Subunit gamma of sarcosine oxidase from Stella offers a binder a mixed surface: an exposed tryptophan with small greasy neighbors, fringed by acidic side chains and broken up by a few arginines. The problem is to cover the greasy part closely while giving the charges around it suitable partners. The binder is a 67-residue minibinder. Nothing here has been measured in a laboratory: the structures are computed, and each effect is called from a structure prediction model's own score of the interface.

Target sequence: MSIRIEARDLRIAEAPACRRLLLRARADDAVFADEVRWVFGIRPPALPCTATENEHARCLWLDPTCWLVESGDREAELAFQRLAPIEVTDARLVLTVEGRRARDLLAVGTGIDLHPAAFPPGRVVRTLFGRLGATLYLADAAPLLVAPLFHLHVDRAAERWLADWLAAAVRGLDL
Starting binder sequence: SPEEEQNERYYQEFLEFLERYAERYPDLPGLDEMIEAVIRAIEESGNKSLEFIPKMFRKMLAALLAQ

This is the structural model for those sequences.
């Protein structure tokens, strides 16, 4: 089963494959910051509810002691033995939701204020999406922010429900 | 070149990191030898880029910890 929806001003697809690790550390832990930088080539974000991203990796702040690292390097290496990372590559379903109607679609599922003033590029929020626990990230995209690019993370076990929900929501918005 | 200067600064920061890393884990067997091997591999390759240095470090650290 593979989620893909193409509609006017809206594209939904599974995000490109990458390695995903959950890390537990405090933000002021210098070992954590050093190891994320030198193992994954990226600095963790300095502010709560934000992410950092470069060509090779992305690091999301999920809560005061929980971080998600997404890496384009697919080599399976369980570095951070002292930080006890949790491999979640196959346990998370991550969708891109992109286009001028992306906020309209997502607003059907979440009570989070998605207006650009309240949810700027780079923002990361844990929320309910329908009845699902979810993480929502607005990519700090490229040169133009005309068409926002969201990442929606849910448990992969919810894939069938989410696919049905999204199809219904797209029909309800007459897209 | 600006890219070579940036990579060299990046590598110097990595060397400083390696010193801190060794200080944090003074009882980790084989760490000094691994650090020497990482430095040697980077210098032999001539590649000090943002992509290569962490990849090399990650690879050698994983091998050390698997022993």
């Amino acid at each position: 089963m593979s989620i893909r929806i193409e509609a006017r001003d809206l594209r939904i697809a599974e995000a490109p494959a990458c390695r995903r690790l959950l890390l537990r550390a405090r933000a002021d832990d210098a070992v954590f910051a050093d190891e994320v930088r030198w193992v994954f080539g990226i600095r963790p974000p300095a502010l709560p509810c934000t992410a950092t991203e470069n060509e090779h990796a992305r690091c999301l702040w999920l809560d005061p002691t929980c971080w998600l690292v997404e890496s384009g390097d697919r080599e399976a290496e369980l570095a951070f033995q002292r930080l006890a990372p949790i491999e979640v590559t196959d346990a998370r379903l991550v969708l891109t939701v992109e286009g001028r109607r992306a906020r309209d679609l997502l607003a059907v599922g979440t009570g989070i204020d998605l207006h650009p003033a309240a949810f700027p590029p780079g923002r990361v929020v844990r929320t309910l999406f329908g009845r699902l626990g979810a993480t929502l990230y607005l990519a700090d995209a490229a040169p133009l922010l005309v068409a926002p690019l969201f990442h929606l993370h849910v448990d992969r076990a919810a894939e069938r429900w989410l696919a049905d929900w999204l199809a219904a929501a797209v029909r309800g918005l007459d897209l | 070149s600006p890219e070579e200067e940036q990579n060299e600064r990046y590598y110097q920061e990595f060397l400083e990191f390696l010193e801190r890393y060794a200080e944090r884990y003074p009882d980790l067997p084989g760490l000094d030898e691994m650090i020497e091997a990482v430095i040697r591999a980077i210098e032999e390759s001539g590649n000090k880029s943002l992509e290569f240095i962490p990849k090399m470090f990650r690879k050698m650290l994983a091998a050390l910890l698997a022993q």

On the target, W38 is the center of the site, with V39, F40 and G41 beside it. D34 and E35 lie on one side, D73 and E75 on another, and L78 and A79 extend the greasy surface. R37 and R82 add positive charge. The binder meets this surface with helix 1 and helix 3. In the starting model, binder residues Y10, E13, F14, F17, I53 and F57 all pack against W38, while binder R20 and R24 form salt bridges with D34.

The first trial is R58K, on the binder's helix 3. In the starting design, R58 hydrogen-bonds to the backbone of target V39, packs against V39 and D73, and forms a salt bridge with D73. The mutation comes out ahead in the prediction, and K58 enters the template. The lysine keeps the hydrogen bond, the salt bridge and the V39 packing. The pose also shifts, bringing binder F17 onto E35, R24 into a salt bridge with D29, and L28 onto R82. Because position 58 itself gains nothing, the benefit probably comes from this resettling.

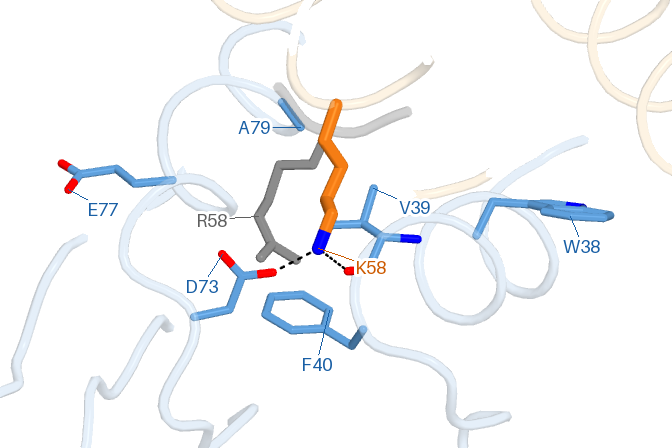
R58K beside target residues W38, V39, F40, D73, E77 and A79, with the old side chain in gray, the new one in orange and the target in blue. The close-ups each come from a single predicted structure, whose polar contacts are dashed; the discussion ignores those that don't recur across predictions.

Trial 2 is P54R, one helical turn before position 58. P54 packs on target W38 and does little else. Replacing it is predicted to be advantageous, and R54 joins the template. The arginine still packs on W38, adds G41, hydrogen-bonds to the backbone of W38 and V39, and forms a salt bridge with D73. Binder Y10 loses its packing on W38, and Y25 loses a hydrogen bond to E35. A long, positively charged side chain likely suits this spot because it can answer the acid while still covering the tryptophan.

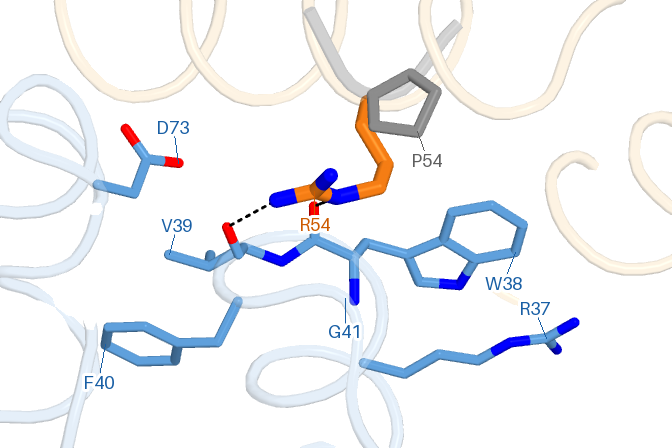
P54R beside target residues R37, W38, V39, F40, G41 and D73.

Trial 3 turns to the middle of helix 3 with F57I. F57 packs on target E35, W38 and V39. The prediction shows a large loss, so the template keeps its phenylalanine. I57 holds on to W38 alone, and a new contact between binder L61 and target F80 does not make up the difference. The likely reason is that isoleucine lacks the flat aromatic face that phenylalanine offers the tryptophan.

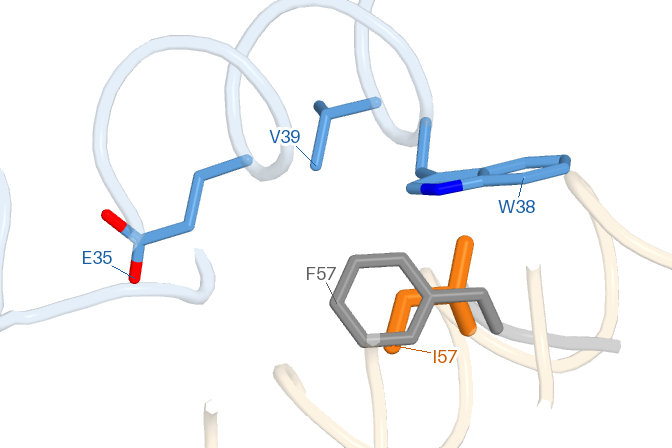
F57I beside target residues E35, W38 and V39.

Trial 4 makes a similar cut on helix 1, F17L. F17 packs on target D34, E35 and W38. This mutation is predicted to be severely damaging and is dropped. The model no longer places the binder with any confidence, so there are no new contacts to read. Losing the aromatic ring is a plausible cause, though without a reliable pose it stays a guess.

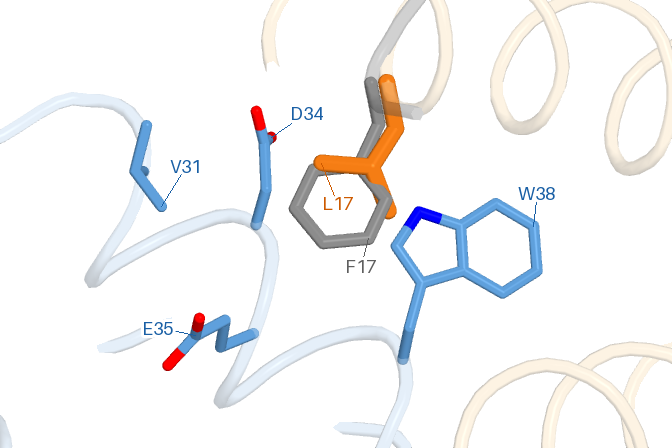
F17L beside target residues V31, D34, E35 and W38.

Trial 5 returns to position 57 with F57Y, which keeps the ring and adds a hydroxyl. The residue being replaced still touches E35, W38 and V39. The tyrosine comes out behind in the prediction, though not by the wide margin of the isoleucine, and F57 stays. Y57 keeps all three packing contacts and gains a hydrogen bond to E35, while binder Y21 loses its packing on V31. The contacts at 57 look better, not worse, so they do not explain the result; a cost for placing a polar group in a greasy spot is one possibility.

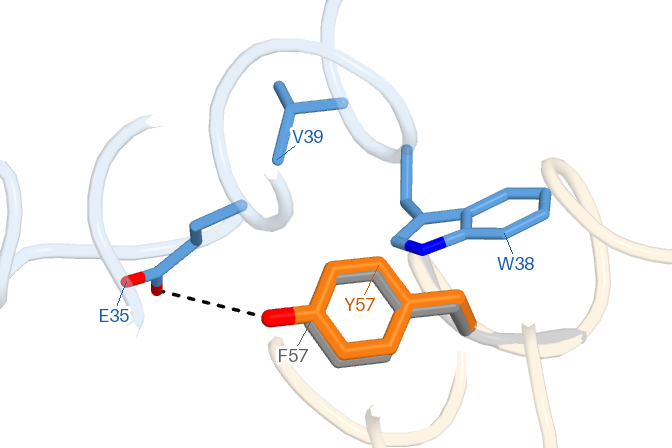
F57Y beside target residues E35, W38 and V39.

Trial 6 is L61K, one turn further along helix 3, where L61 packs on target A79. With acidic E35 within reach, a lysine might look attractive. It is nonetheless a predicted loss, and L61 remains. K61 does form a salt bridge with E35 and a hydrogen bond to the backbone of A79, but the packing on A79 is gone. Presumably the new polar contacts do not repay the lost greasy one.

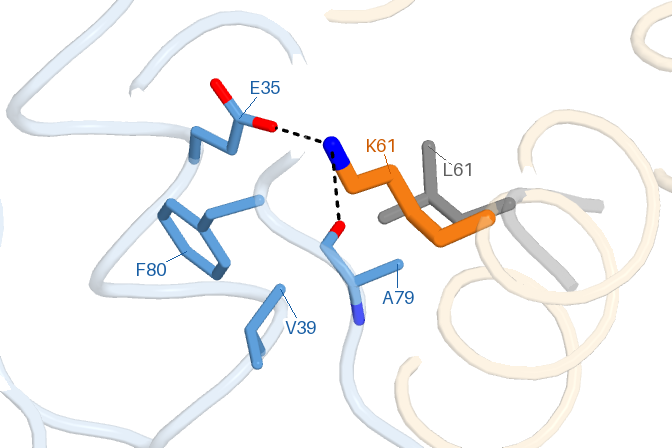
L61K beside target residues E35, V39, A79 and F80.

Trial 7 is F14Y on helix 1. F14 packs on W38, and the mutation adds only a hydroxyl to its ring. It falls far behind in the prediction, and the template is unchanged. The modelled binder leaves the site: Y14 now hydrogen-bonds to the backbone of A168 and packs on R171, G172 and L175, all elsewhere on the target. The hydroxyl may fit poorly against W38, but contacts at a different site cannot show that.

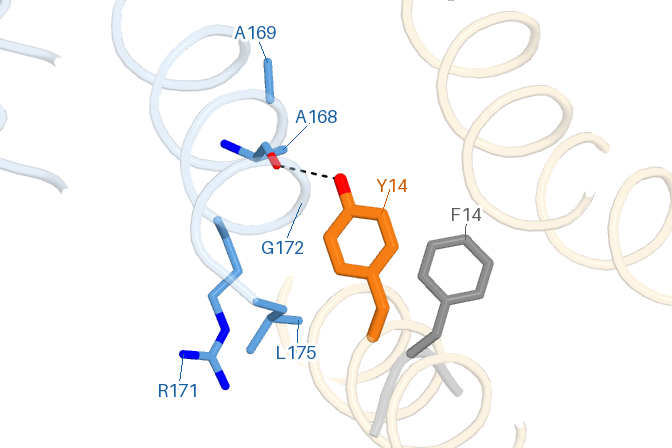
F14Y, with the old binder laid onto the variant's pose, beside target residues A168, A169, R171, G172 and L175.

Trial 8 tries a small, partly polar side chain at position 57, F57T. Once again the contacts at stake are those of F57 with E35, W38 and V39. The result is a large predicted loss, and phenylalanine stays. T57 reaches only W38. Binder F17 also lets go of E35, and R54 drops its hydrogen bond to the backbone of W38, while L65 picks up A79. Threonine is probably too small, and has no ring, to cover what phenylalanine covers.

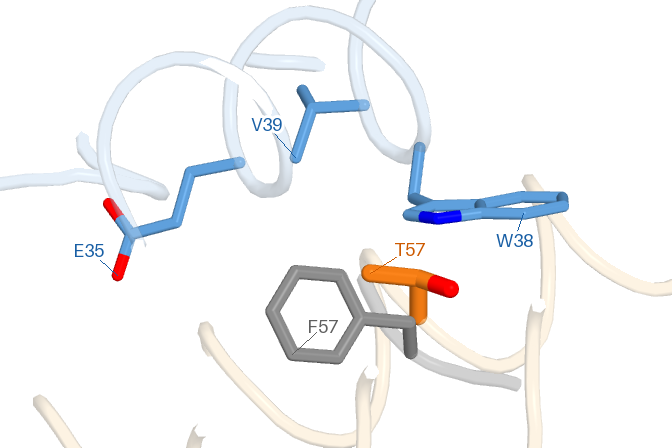
F57T beside target residues E35, W38 and V39.

Trial 9 moves to the later part of helix 3 with A62I. A62 sits near target L78 and A79 but makes only marginal contact with them. Filling that space is a predicted gain, and I62 becomes part of the template. The isoleucine packs on both residues. Nearby, K58 adds a salt bridge and packing with E75, and L65 reaches R82, while Y21 loses its contact with V31. A larger greasy side chain likely fills room that alanine leaves empty.

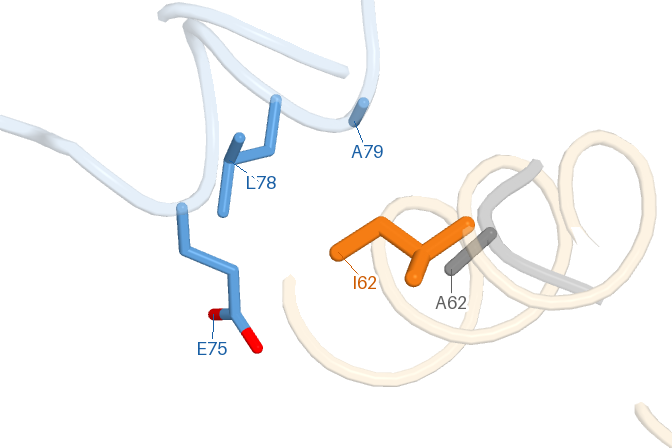
A62I beside target residues E75, L78 and A79.

Trial 10 is L50K, near the start of helix 3. L50 packs on target W38. The mutation comes out behind, and L50 is retained. K50 settles on no lasting partner, and R54 loses its hydrogen bond to the backbone of W38, even as binder Y10 and E13 move onto that tryptophan. The simplest reading is that a flexible charged chain gives up greasy contact and finds no acid in exchange.

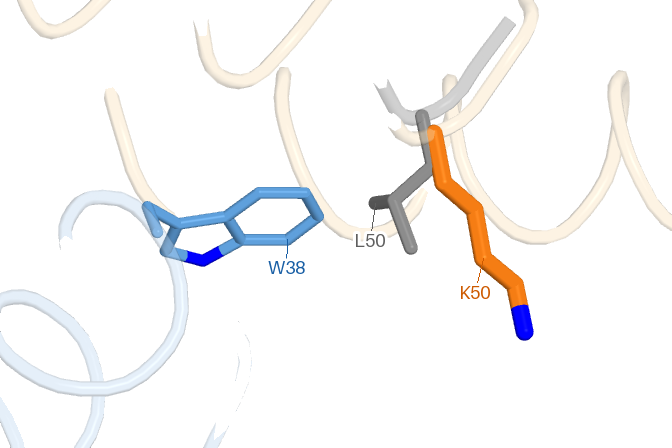
L50K beside target residue W38.

Trial 11 is I53L, a change of shape with almost no change in character. I53 packs on W38. The model sees practically no difference, and the template keeps isoleucine. L53 packs on W38 as well, and binder Y25 gains a hydrogen bond to R82. Two greasy side chains of equal size seem to serve about equally here.

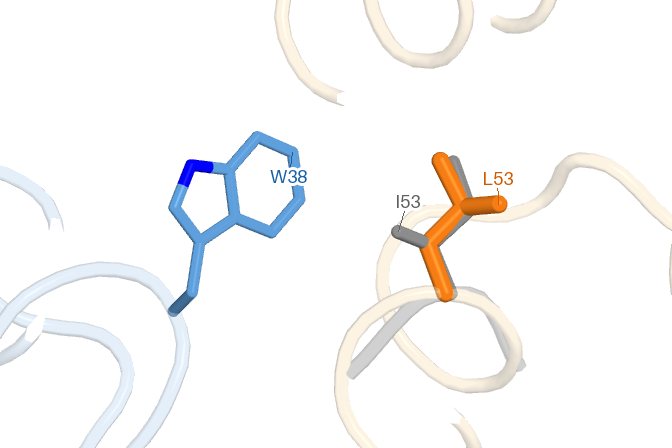
I53L beside target residue W38.

Trial 12 is Y21D on helix 1. In the template, Y21 hydrogen-bonds to target E35 and R82 and packs on E35. The aspartate is predicted to be highly damaging, and Y21 stays. No trustworthy pose remains, so its contacts cannot be judged. A negative charge placed near E35 would be expected to repel it, and the packing of the ring is lost too.

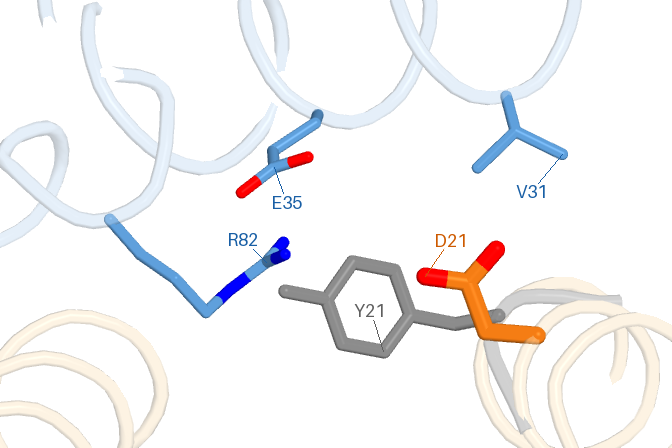
Y21D, laid onto the earlier design's pose, beside target residues V31, E35 and R82.

Trial 13 revisits position 50 with L50F, swapping one greasy side chain for a larger, aromatic one. L50 still packs on W38 alone. The mutation is predicted to be advantageous, and F50 enters the template. It packs on R37, W38 and G41. Binder R54 gains V39 but loses its hydrogen bond to the backbone of W38, and F57 lets go of E35. The wider ring probably covers more of the surface around the tryptophan.

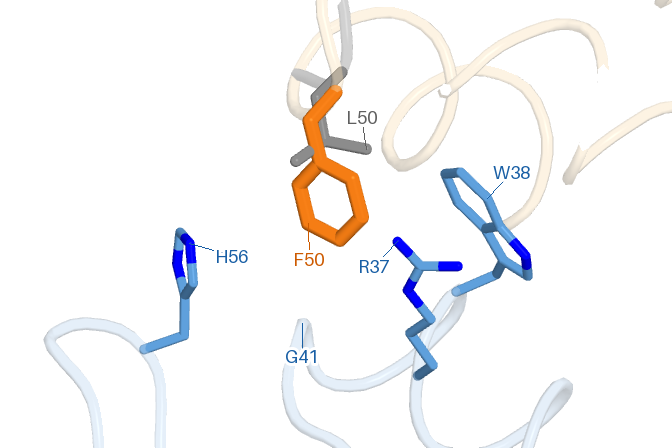
L50F beside target residues R37, W38, G41 and H56.

Trial 14 is K59W, on helix 3 at the edge of the interface, where K59 makes only slight contact with target E75. The swap is predicted to be tolerated, with no clear change either way, and K59 stays. W59 touches E75 just as lightly; F57 regains E35 while R54 loses V39. A large ring probably adds little where there is so little surface to cover.

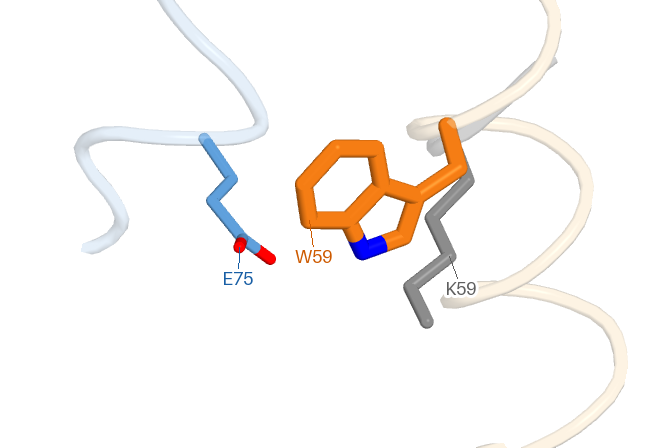
K59W beside target residue E75.

Trial 15 is Y10D, near the start of helix 1. Y10 has only a loose hold on target R37 and W38. The outcome is level with the template, which keeps Y10. D10 forms a salt bridge with R37, a sensible pairing of opposite charges. Its value may simply offset the loss of the ring.

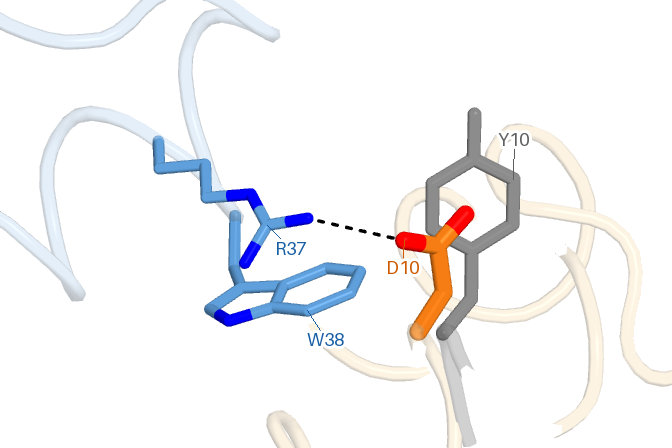
Y10D beside target residues R37 and W38.

Trial 16 puts arginine back at position 58, K58R, in a template that has changed since lysine arrived. K58 now packs on V39, E75, A76 and A79 and forms salt bridges with both D73 and E75. The arginine is a predicted loss, so lysine stays. R58 packs on L78 and sits close to the like charge of target R74, with both salt bridges gone. R54 picks up a salt bridge with E75, which does not restore the balance. Repulsion from R74 and the lost acid pairings are the likely causes.

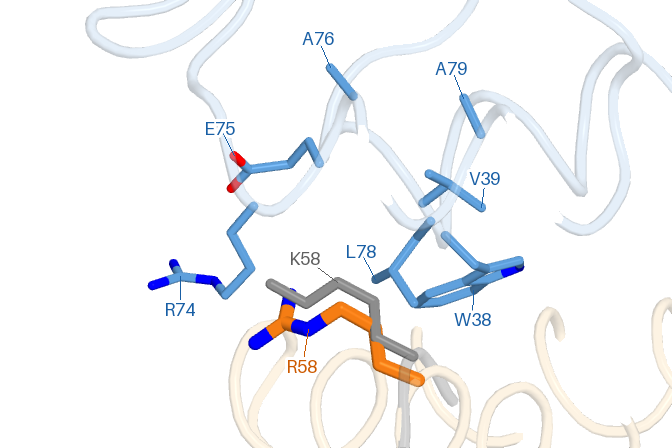
K58R beside target residues W38, V39, R74, E75, A76, L78 and A79.

Trial 17 is R20Q on helix 1, which removes the charge that forms a salt bridge with target D34. The change is roughly neutral in the prediction, and R20 is kept. Q20 makes only faint contact with V31 and D34. This salt bridge apparently contributes little to the modelled interface, perhaps because it is exposed to water.

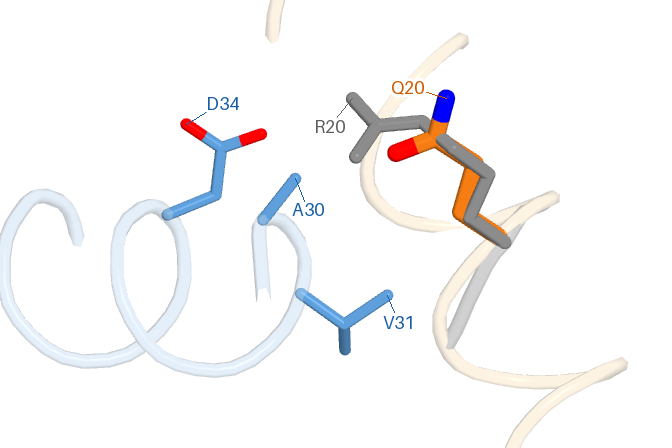
R20Q beside target residues A30, V31 and D34.

Trial 18 is L61Q, a polar but uncharged replacement for the leucine that packs on A79. It scores about even with the template, and L61 remains. Q61 keeps the packing on A79 and adds a hydrogen bond to E35. Retaining that packing may be why glutamine is accepted.

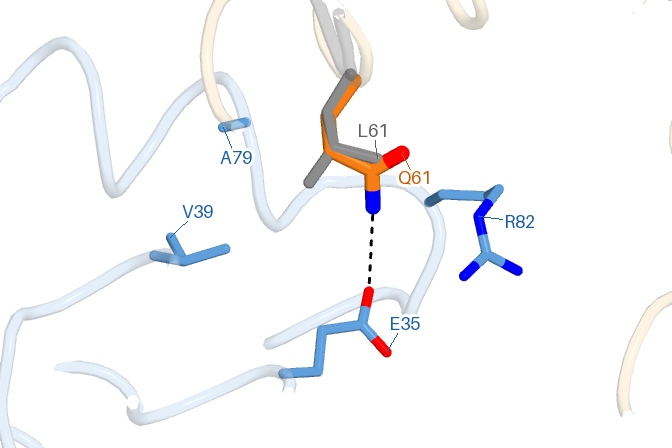
L61Q beside target residues E35, V39, A79 and R82.

The overall best is therefore the template set in trial 13, which carries R58K, P54R, A62I and L50F. It is predicted to be far ahead of the starting design, with a confidently modelled interface.

Final binder sequence: SPEEEQNERYYQEFLEFLERYAERYPDLPGLDEMIEAVIRAIEESGNKSFEFIRKMFKKMLIALLAQ

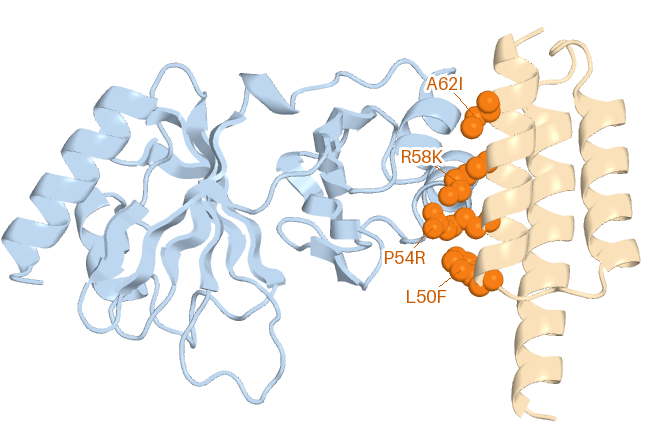
The whole final complex, with the target in pale blue, the binder in pale orange and the side chains that differ from the start as orange spheres.

What this target wants, as far as the predictions go, is an aromatic cover over W38 with positive charge beside it. F14, F17 and F57 carry most of that cover. Every replacement tried at these positions falls behind, including tyrosine at 14 and 57, so the predictions favor plain phenylalanine. Position 50 also favors phenylalanine over leucine, and leucine over lysine. Position 53 needs a greasy side chain, but isoleucine and leucine do equally well.

Next to the tryptophan, D73 and E75 call for positive charge. Arginine is favored over proline at 54, and lysine over arginine at 58, though the first gain at 58 came with a shifted pose. At 62, isoleucine is favored over alanine against L78 and A79. Position 61 should keep its packing on A79: leucine and glutamine both manage this, while lysine does not.

What to avoid is an acid at position 21, near E35, and any trade of greasy contact for a new polar one on the assumption that the bond will pay for itself. Positions 10, 20 and 59 tolerate the single change tried at each, so they are the natural places to adjust other properties of the binder.